# A nanobody against a histidine triad protein

The target is the histidine triad (HIT) protein of Corynebacterium otitidis.

Target sequence: MSSVFSKIIAGELPGRFVYRTDTVAAFLTIEPVAYGHTLVVPVEEVDKWTDLSPELWAEVSRVARLVGRAVEESFECERAGLLIAGFEVPHAHVHVFPASDMSGYSLAAALSPDETDDAKMDDAAEKLRRALGTDSDGRPA

Starting nanobody, numbered sequentially along its chain: QVQLQESGGGLVQAGGSLRLSCAVSGILVRLYFTYWYRQAPGKQRELVAIILPLGGTMYADSAKGRFTISRDNTKNTVYLQMDNLKPEDTAVYYCNAERGRDDYWGQGTQVTVSS

Co-folded model of the target and the binder:
């Protein structure tokens, strides 16, 4: 049974991709703590980040760092936050988001659907793609 | 003991509407990723829509603009509002709740759309 992230990567569900390669995908979460909140996800479905091969973990980490720099360039924040939890979806994923203090680290405080705006989500994705140098599907040039 | 019970299916003319319900007991549905799937005769089961624990929703292309997934946490129930129905929407519709290793399925409800 494939995870929700695998379904997004496969195109069964929509995603706002900002960076993707054959092995790693980065796309906006639809439950952001702040606009620009991105998930960096290995294409291979591995439950715990500690079970990733060293090579795949290195690639996930590399992309997470690129996304973090793009977040700091594109959004007003003190720094990019980085968090791994993994209790709800058994597919390793790294949260990268704009943060200005520790309150930005609360995934439970994510914006609800009524609090998020599709136009602002589209704009956030475009800002990140521009900073990352990727096309509308998140592919590098 | 976890149970998912779909209801609201039936026969409807093309262009009509139906609202499917998935009543859930044994878990708090708001903590789960909840899906609607459908399966037409001779076809593979396909994803229709998902609602996330915080209420975010996503739709397969075939459902976008016509179907709306929603949840009532007080009734522990997930809904699929289906509008502008077409004969190709004819299928058995299933609800599914996932979280971590939990994976629960209903038995399905038949939707038949006549031309």
């Amino acid at each position: 049974m494939s995870s929700v992230f695998s379904k997004i990567i496969a195109g069964e569900l929509p995603g706002r991709f900002v960076y993707r390669t054959d092995t790693v995908a980065a796309f906006l979460t639809i439950e952001p703590v702040a606009y620009g909140h991105t998930l960096v996800v290995p294409v291979e479905e591995v439950d715990k980040w500690t079970d990733l091969s060293p090579e795949l973990w290195a690639e996930v980490s590399r992309v997470a760092r690129l996304v973090g720099r793009a977040v700091e360039e594109s959004f007003e924040c003190e720094r990019a936050g980085l968090l791994i939890a993994g209790f709800e979806v058994p597919h390793a994923h790294v949260h990268v988001f704009p943060a200005s203090d520790m309150s930005g680290y609360s995934l439970a405080a994510a914006l609800s659907p009524d609090e998020t705006d599709d136009a602002k989500m589209d704009d956030a994705a475009e800002k990140l793609r521009r900073a990352l140098g990727t096309d509308s599907d998140g592919r590098p040039a | 003991q976890v149970q998912l019970q779909e209801s609201g299916g039936g026969l409807v003319q093309a262009g009509g509407s139906l609202r499917l319900s998935c009543a859930v007991s044994g878990i708090l549905v708001r903590l789960y990723f909840t899906y609607w799937y459908r399966q037409a005769p001779g076809k593979q089961r396909e994803l229709v829509a998902i609602i996330l624990p915080l209420g975010g929703t996503m739709y397969a292309d075939s459902a976008k603009g016509r179907f709306t997934i929603s949840r009532d946490n007080t009734k522990n129930t997930v809904y699929l509002q289906m509008d502008n129905l077409k004969p190709e929407d004819t299928a058995v519709y299933y609800c599914n709740a996932e979280r971590g290793r939990d994976d629960y399925w209903g038995q399905g409800t038949q939707v038949t759309v006549s031309s």

All structures and binding effects described here are computed predictions rather than measurements.

## CDR1 and CDR2 at the target surface

The first mutant changes binder phenylalanine 33 to tyrosine, in CDR1, where the original ring rests against target Glu88 and Val89. The mutation is predicted to be beneficial, and this becomes the best design so far. Tyr33 keeps those contacts, reaches target Val4 and forms a hydrogen bond to Glu88. The added hydroxyl probably accounts for the gain, giving the carboxylate a partner while preserving the ring's packing.

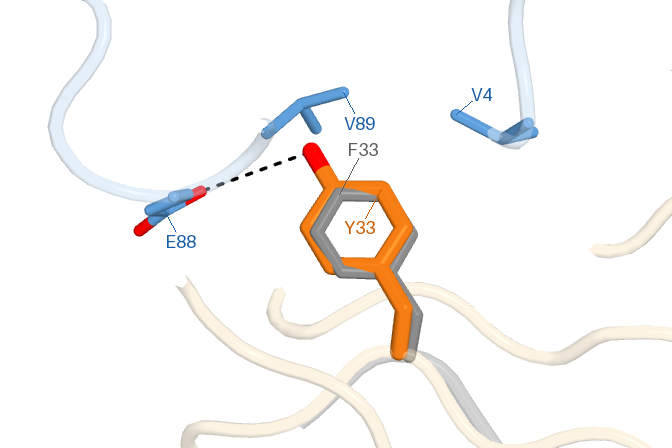
Binder phenylalanine 33 (gray) to tyrosine (orange), with target Val4, Glu88 and Val89 in blue. Each close-up shows one of several predicted models, with close polar atoms joined by dashes; only those that persist from model to model count as bonds in the text.

In CDR2, the next mutant combines glycine 56 to alanine with methionine 58 to leucine. The glycine backbone hydrogen-bonds to target Glu31, and the methionine lies on a hydrophobic patch formed by target Ile8, Leu13 and Ile30. The pair is predicted to be neutral and is not kept. Ala56 touches target Ile30 and Glu31 without the hydrogen bond, Leu58 adds target Pro14, and binder Tyr35 loses contact with target Lys7. These gains and losses may roughly cancel.

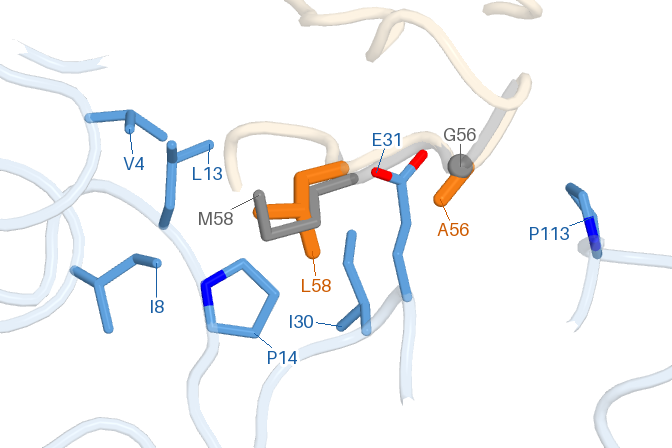
Binder glycine 56 to alanine and methionine 58 to leucine, near target Ile8, Leu13, Pro14, Ile30 and Glu31.

Leucine 54 to histidine is then paired with methionine 58 to tryptophan. Binder Leu54 meets target Glu31 through both packing and a backbone hydrogen bond, while Met58 covers the hydrophobic patch. The result is a large predicted loss. The mutant cannot be placed reliably on the target, so its contacts are unknown. Tryptophan may be too bulky for the patch, or histidine a poor substitute for an aliphatic side chain.

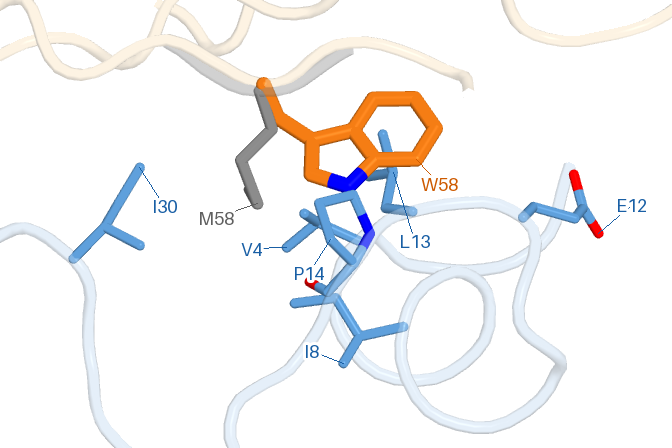
Binder methionine 58 to tryptophan, laid onto the earlier design's pose, near target Ile8, Leu13, Pro14 and Ile30.

Changing tyrosine 33 to aspartate replaces the ring that touches target Val4 and Val89 and hydrogen-bonds to Glu88. This mutant is predicted to bind far worse than the best design so far. No dependable complex emerges, but aspartate is probably too short to fill the ring's space, and it would bring a negative charge close to that of Glu88.

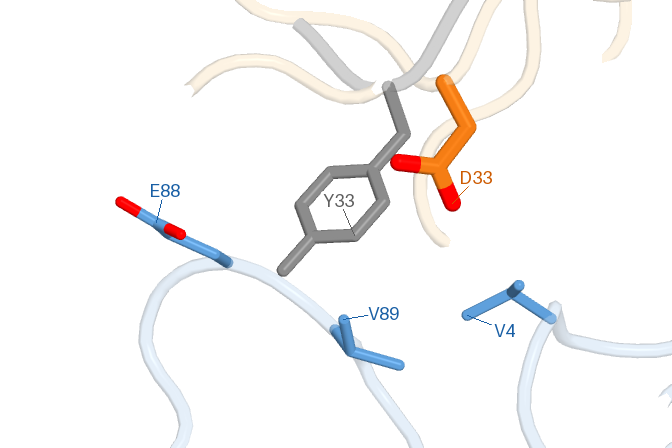
Binder tyrosine 33 to aspartate, beside target Val4, Glu88 and Val89.

Methionine 58 to leucine returns, now with threonine 57 to alanine. Binder Thr57 only grazes target Ile30, whereas Met58 sits against Ile8, Leu13 and Ile30. A predicted gain follows, and both mutations join Tyr33 in the best design so far. Ala57 remains at the margin, and Leu58 again extends the contact to target Pro14. Branched leucine may fit this nonpolar patch better than flexible methionine, an advantage that Ala56 could have masked earlier. Leu58 is never tested alone, however, so the gain could also come from Ala57.

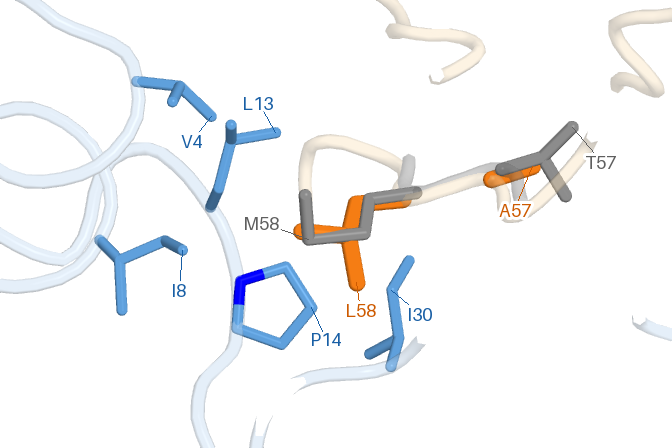
Binder threonine 57 to alanine and methionine 58 to leucine, with target Val4, Ile8, Leu13, Pro14 and Ile30.

## The loops facing target Glu31 and Glu88

At the tip of CDR2, proline 53 to asparagine accompanies leucine 54 to valine. The proline brushes target Glu31 and Glu88, and the leucine lies against Glu31 with its backbone hydrogen-bonded to it. Together the mutations are predicted to be strongly deleterious, and the binding geometry is left uncertain. Removing proline may loosen the turn, while valine, which branches close to the backbone, may favor a different loop shape.

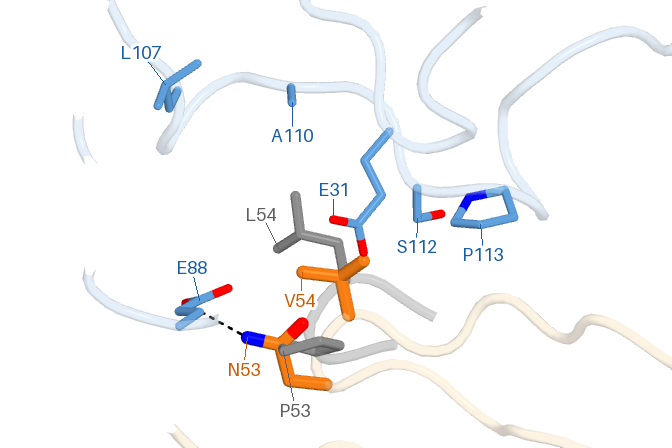
Binder proline 53 to asparagine and leucine 54 to valine, near target Glu31, Glu88 and Ala110.

Another mutant spans CDR2 and CDR3, with leucine 52 to arginine and glycine 100 to serine. Binder Leu52 contacts target Ile30 and Glu31, and Gly100 shares a backbone-to-backbone hydrogen bond with target Glu88. The predicted loss is large, with no trustworthy structure to explain it. Although arginine could in principle pair with Glu31, burying its charge beside Ile30 may be costly. Serine could also disturb a backbone conformation that glycine adopts easily.

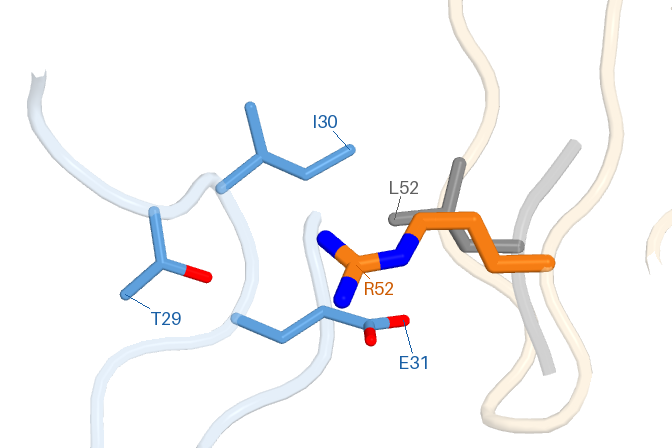
Binder leucine 52 to arginine, beside target Thr29, Ile30 and Glu31.

Tyrosine 33 to phenylalanine removes the hydroxyl that bonds to target Glu88, and in the same mutant leucine 58 to arginine replaces the side chain on target Ile8, Leu13, Pro14 and Ile30. This combination is predicted to bind much worse and has no well-defined position on the target. Phe33 undoes the first gain, but the starting design tolerates it. That suggests an added penalty for placing charged Arg58 on a hydrophobic surface.

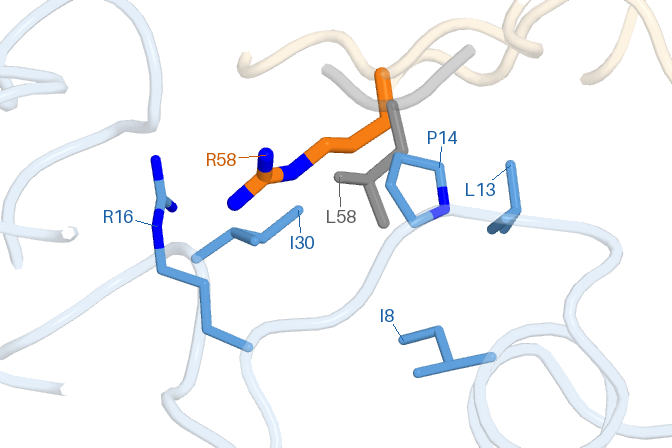
Binder leucine 58 to arginine, among target Ile8, Leu13, Pro14, Arg16 and Ile30.

Leucine 54 to phenylalanine, made alone, enlarges a binder residue that rests on target Glu31. The mutation is predicted to be strongly deleterious. Yet Phe54 retains both the packing and the backbone hydrogen bond to Glu31, and it also reaches target Ala108 and Ala110. The contacts do not explain the loss, though a rigid ring may fit here less comfortably than leucine.

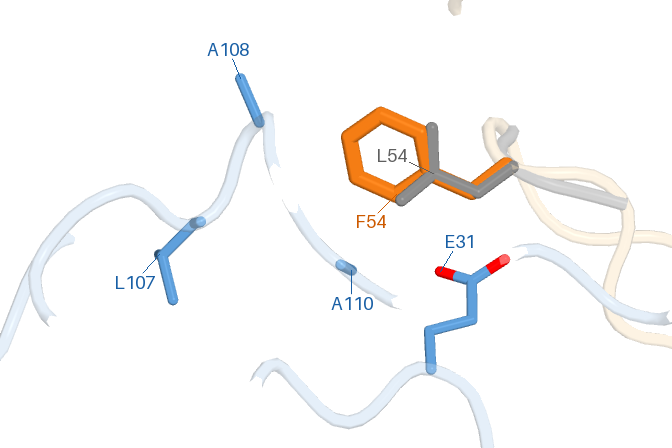
Binder leucine 54 to phenylalanine, with target Glu31, Leu107, Ala108 and Ala110.

Next come arginine 30 to serine and proline 53 to leucine. Binder Arg30, in CDR1, has no lasting contact with the target, and Pro53 only skims target Glu31 and Glu88. The mutant is predicted to bind worse than the best design so far. Leu53 now presses against Glu88, while binder Tyr33 loses its hydrogen bond and packing there and binder Arg99 loses its packing on the same glutamate. The leucine may displace better partners, although an indirect effect of Ser30 cannot be excluded.

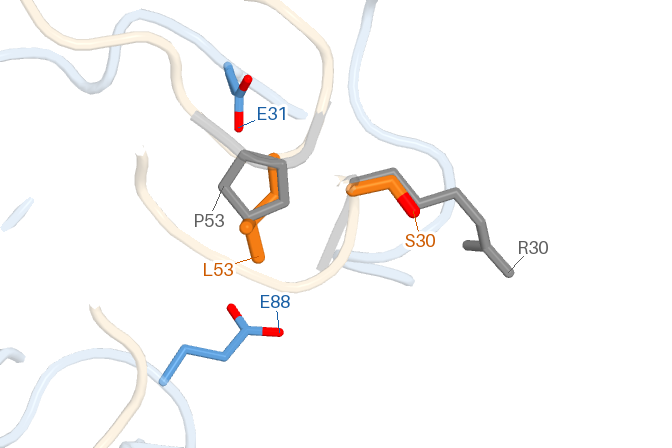
Binder arginine 30 to serine and proline 53 to leucine, with target Glu31 and Glu88.

Tyrosine 33 to arginine puts a positive side chain in place of the ring that contacts target Val4, Glu88 and Val89. It brings a large predicted loss, and no reliable arrangement of the complex is found. A salt bridge to Glu88 is conceivable, but the neighboring valines probably call for a broad, largely nonpolar surface. With both aspartate and arginine disfavored, this position appears to prefer an uncharged aromatic ring.

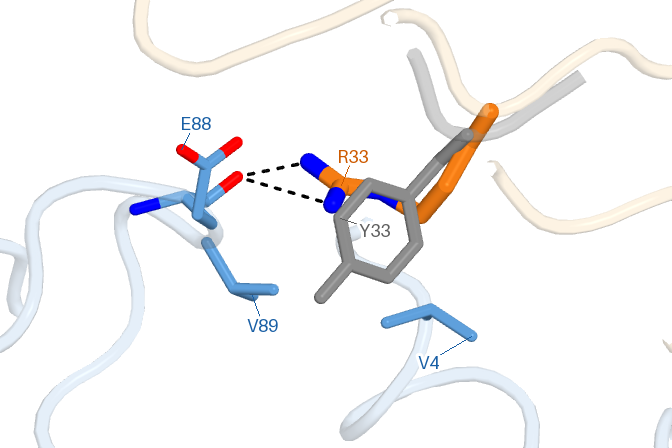
Binder tyrosine 33 to arginine, next to target Val4, Glu88 and Val89.

## The CDR2 turn and its neighbors

Tyrosine 33 to phenylalanine is now combined with glycine 56 to phenylalanine. The tyrosine hydrogen-bonds to target Glu88, and the glycine backbone to target Glu31. The mutant is predicted to bind far worse. Phe33 still touches target Glu88 and Val89 but gives up the hydrogen bond and Val4. Phe56 loses its backbone bond and spreads over target Ile30, Glu31, Ser112, Pro113 and Thr116. Nearby, binder Gly55 no longer bonds to Glu31, and binder Leu58 leaves target Ile8. The new ring seems to shift CDR2, compounding the cost of the missing hydroxyl.

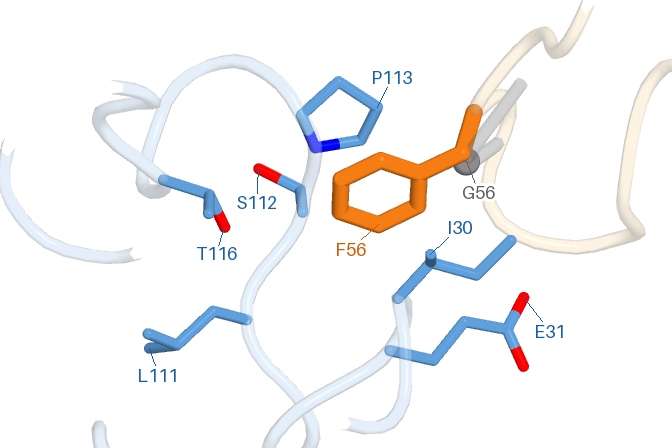
Binder glycine 56 to phenylalanine, near target Ile30, Glu31, Ser112, Pro113 and Thr116.

The following mutant carries tyrosine 35 to histidine and glycine 55 to serine. Binder Tyr35 lies along target Lys7, and the Gly55 backbone hydrogen-bonds to target Glu31. These mutations are predicted to be highly deleterious, and the modelled complex is too uncertain to interpret. Histidine offers less surface to the lysine's hydrocarbon stem, and serine may strain a turn suited to glycine.

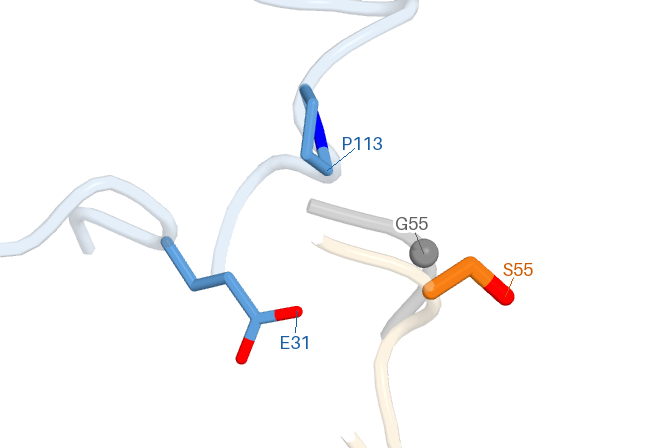
Binder glycine 55 to serine, from the mutant with His35, beside target Glu31 and Pro113.

Pairing tyrosine 35 to asparagine with glycine 55 to serine alters the same partners of target Lys7 and Glu31. Again there is a large predicted loss and no credible placement on the target. The shared serine could explain both results, but both mutants also remove the tyrosine ring, so the causes cannot be separated.

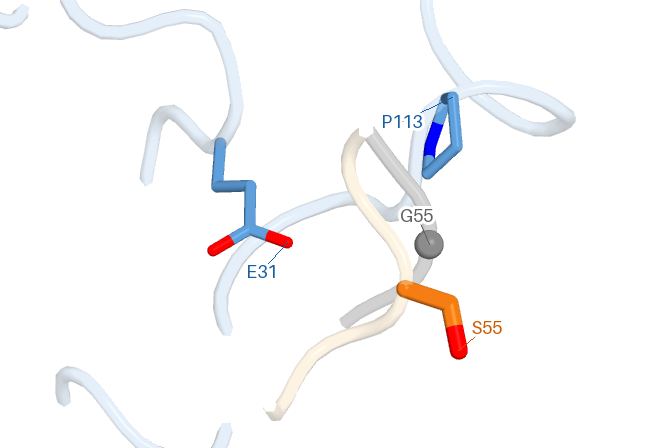
Binder glycine 55 to serine, from the mutant with Asn35, beside target Glu31 and Pro113.

Leucine 52 to phenylalanine is tested with aspartate 103 to serine. Binder Leu52 sits against target Ile30 and Glu31, while Asp103 in CDR3 makes only glancing contact with target Met1. This mutant is predicted to bind better, and both mutations are kept. Phe52 holds the leucine's contacts and adds target Val4, whereas Ser103 has no persistent partner. Binder Tyr33 loses Val4, and Gly55 and Gly56 lose their backbone bonds to target Glu31, so those bonds appear dispensable here. Fuller hydrophobic packing by Phe52 is a plausible reason for the gain, though removing the aspartate's charge may contribute.

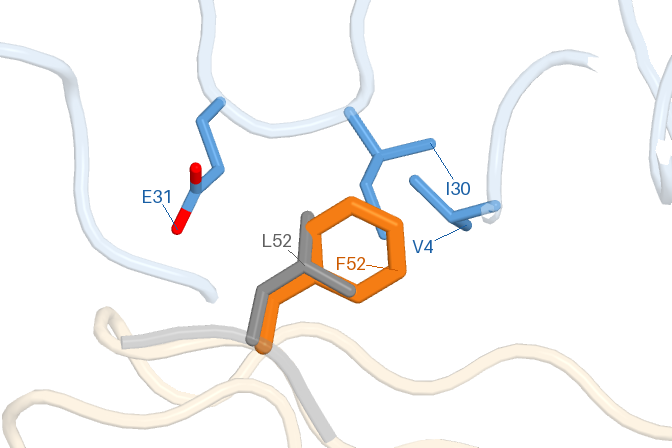
Binder leucine 52 to phenylalanine, with target Val4, Ile30 and Glu31.

## The whole interface

This last mutant is the best design overall and is predicted to bind far better than the starting nanobody. It differs from the start by Tyr33, Phe52, Ala57, Leu58 and Ser103, and its interface is modelled with confidence.

Final sequence: QVQLQESGGGLVQAGGSLRLSCAVSGILVRLYYTYWYRQAPGKQRELVAIIFPLGGALYADSAKGRFTISRDNTKNTVYLQMDNLKPEDTAVYYCNAERGRDSYWGQGTQVTVSS

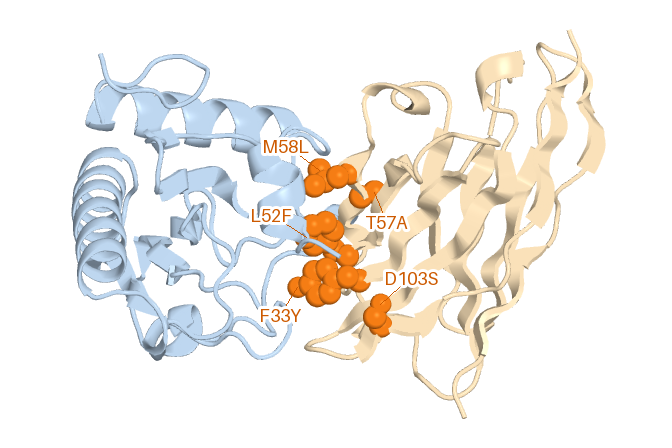
The final complex, with the target in pale blue, the binder in pale orange and the side chains that differ from the start as orange spheres.

The predictions favor a binder that covers the target's nonpolar surface with well-fitted hydrophobic side chains. Binder Phe52 lies on target Val4 and Ile30, Leu58 on target Ile8, Leu13, Pro14 and Ile30, and Ile50 on target Val4 and Leu13. Binder Tyr35, Tyr37 and Leu47 gather around target Lys7, with Tyr37 supplying a hydrogen bond, and binder Trp105 rests against target Met1.

They also favor specific partners for the target's acidic residues. The clearest preference is for tyrosine at binder position 33, which offers target Glu88 both a ring and a hydroxyl. Binder Arg99 adds a salt bridge to that glutamate, and Gly100 a backbone hydrogen bond. Binder Leu54 holds target Glu31, and binder Arg101 pairs with target Asp47, although neither arginine is tested by mutation.

The predictions argue against a charge at binder position 33 and phenylalanine at 54. Paired mutations also point, less directly, against arginine at 52 or 58, tryptophan at 58, a large ring at 56, and replacement of Tyr35, Pro53, Gly55 or Gly100. Added bulk appears useful only where it fills nonpolar space while leaving the partners of target Glu88 and the shape of the CDR2 turn largely intact.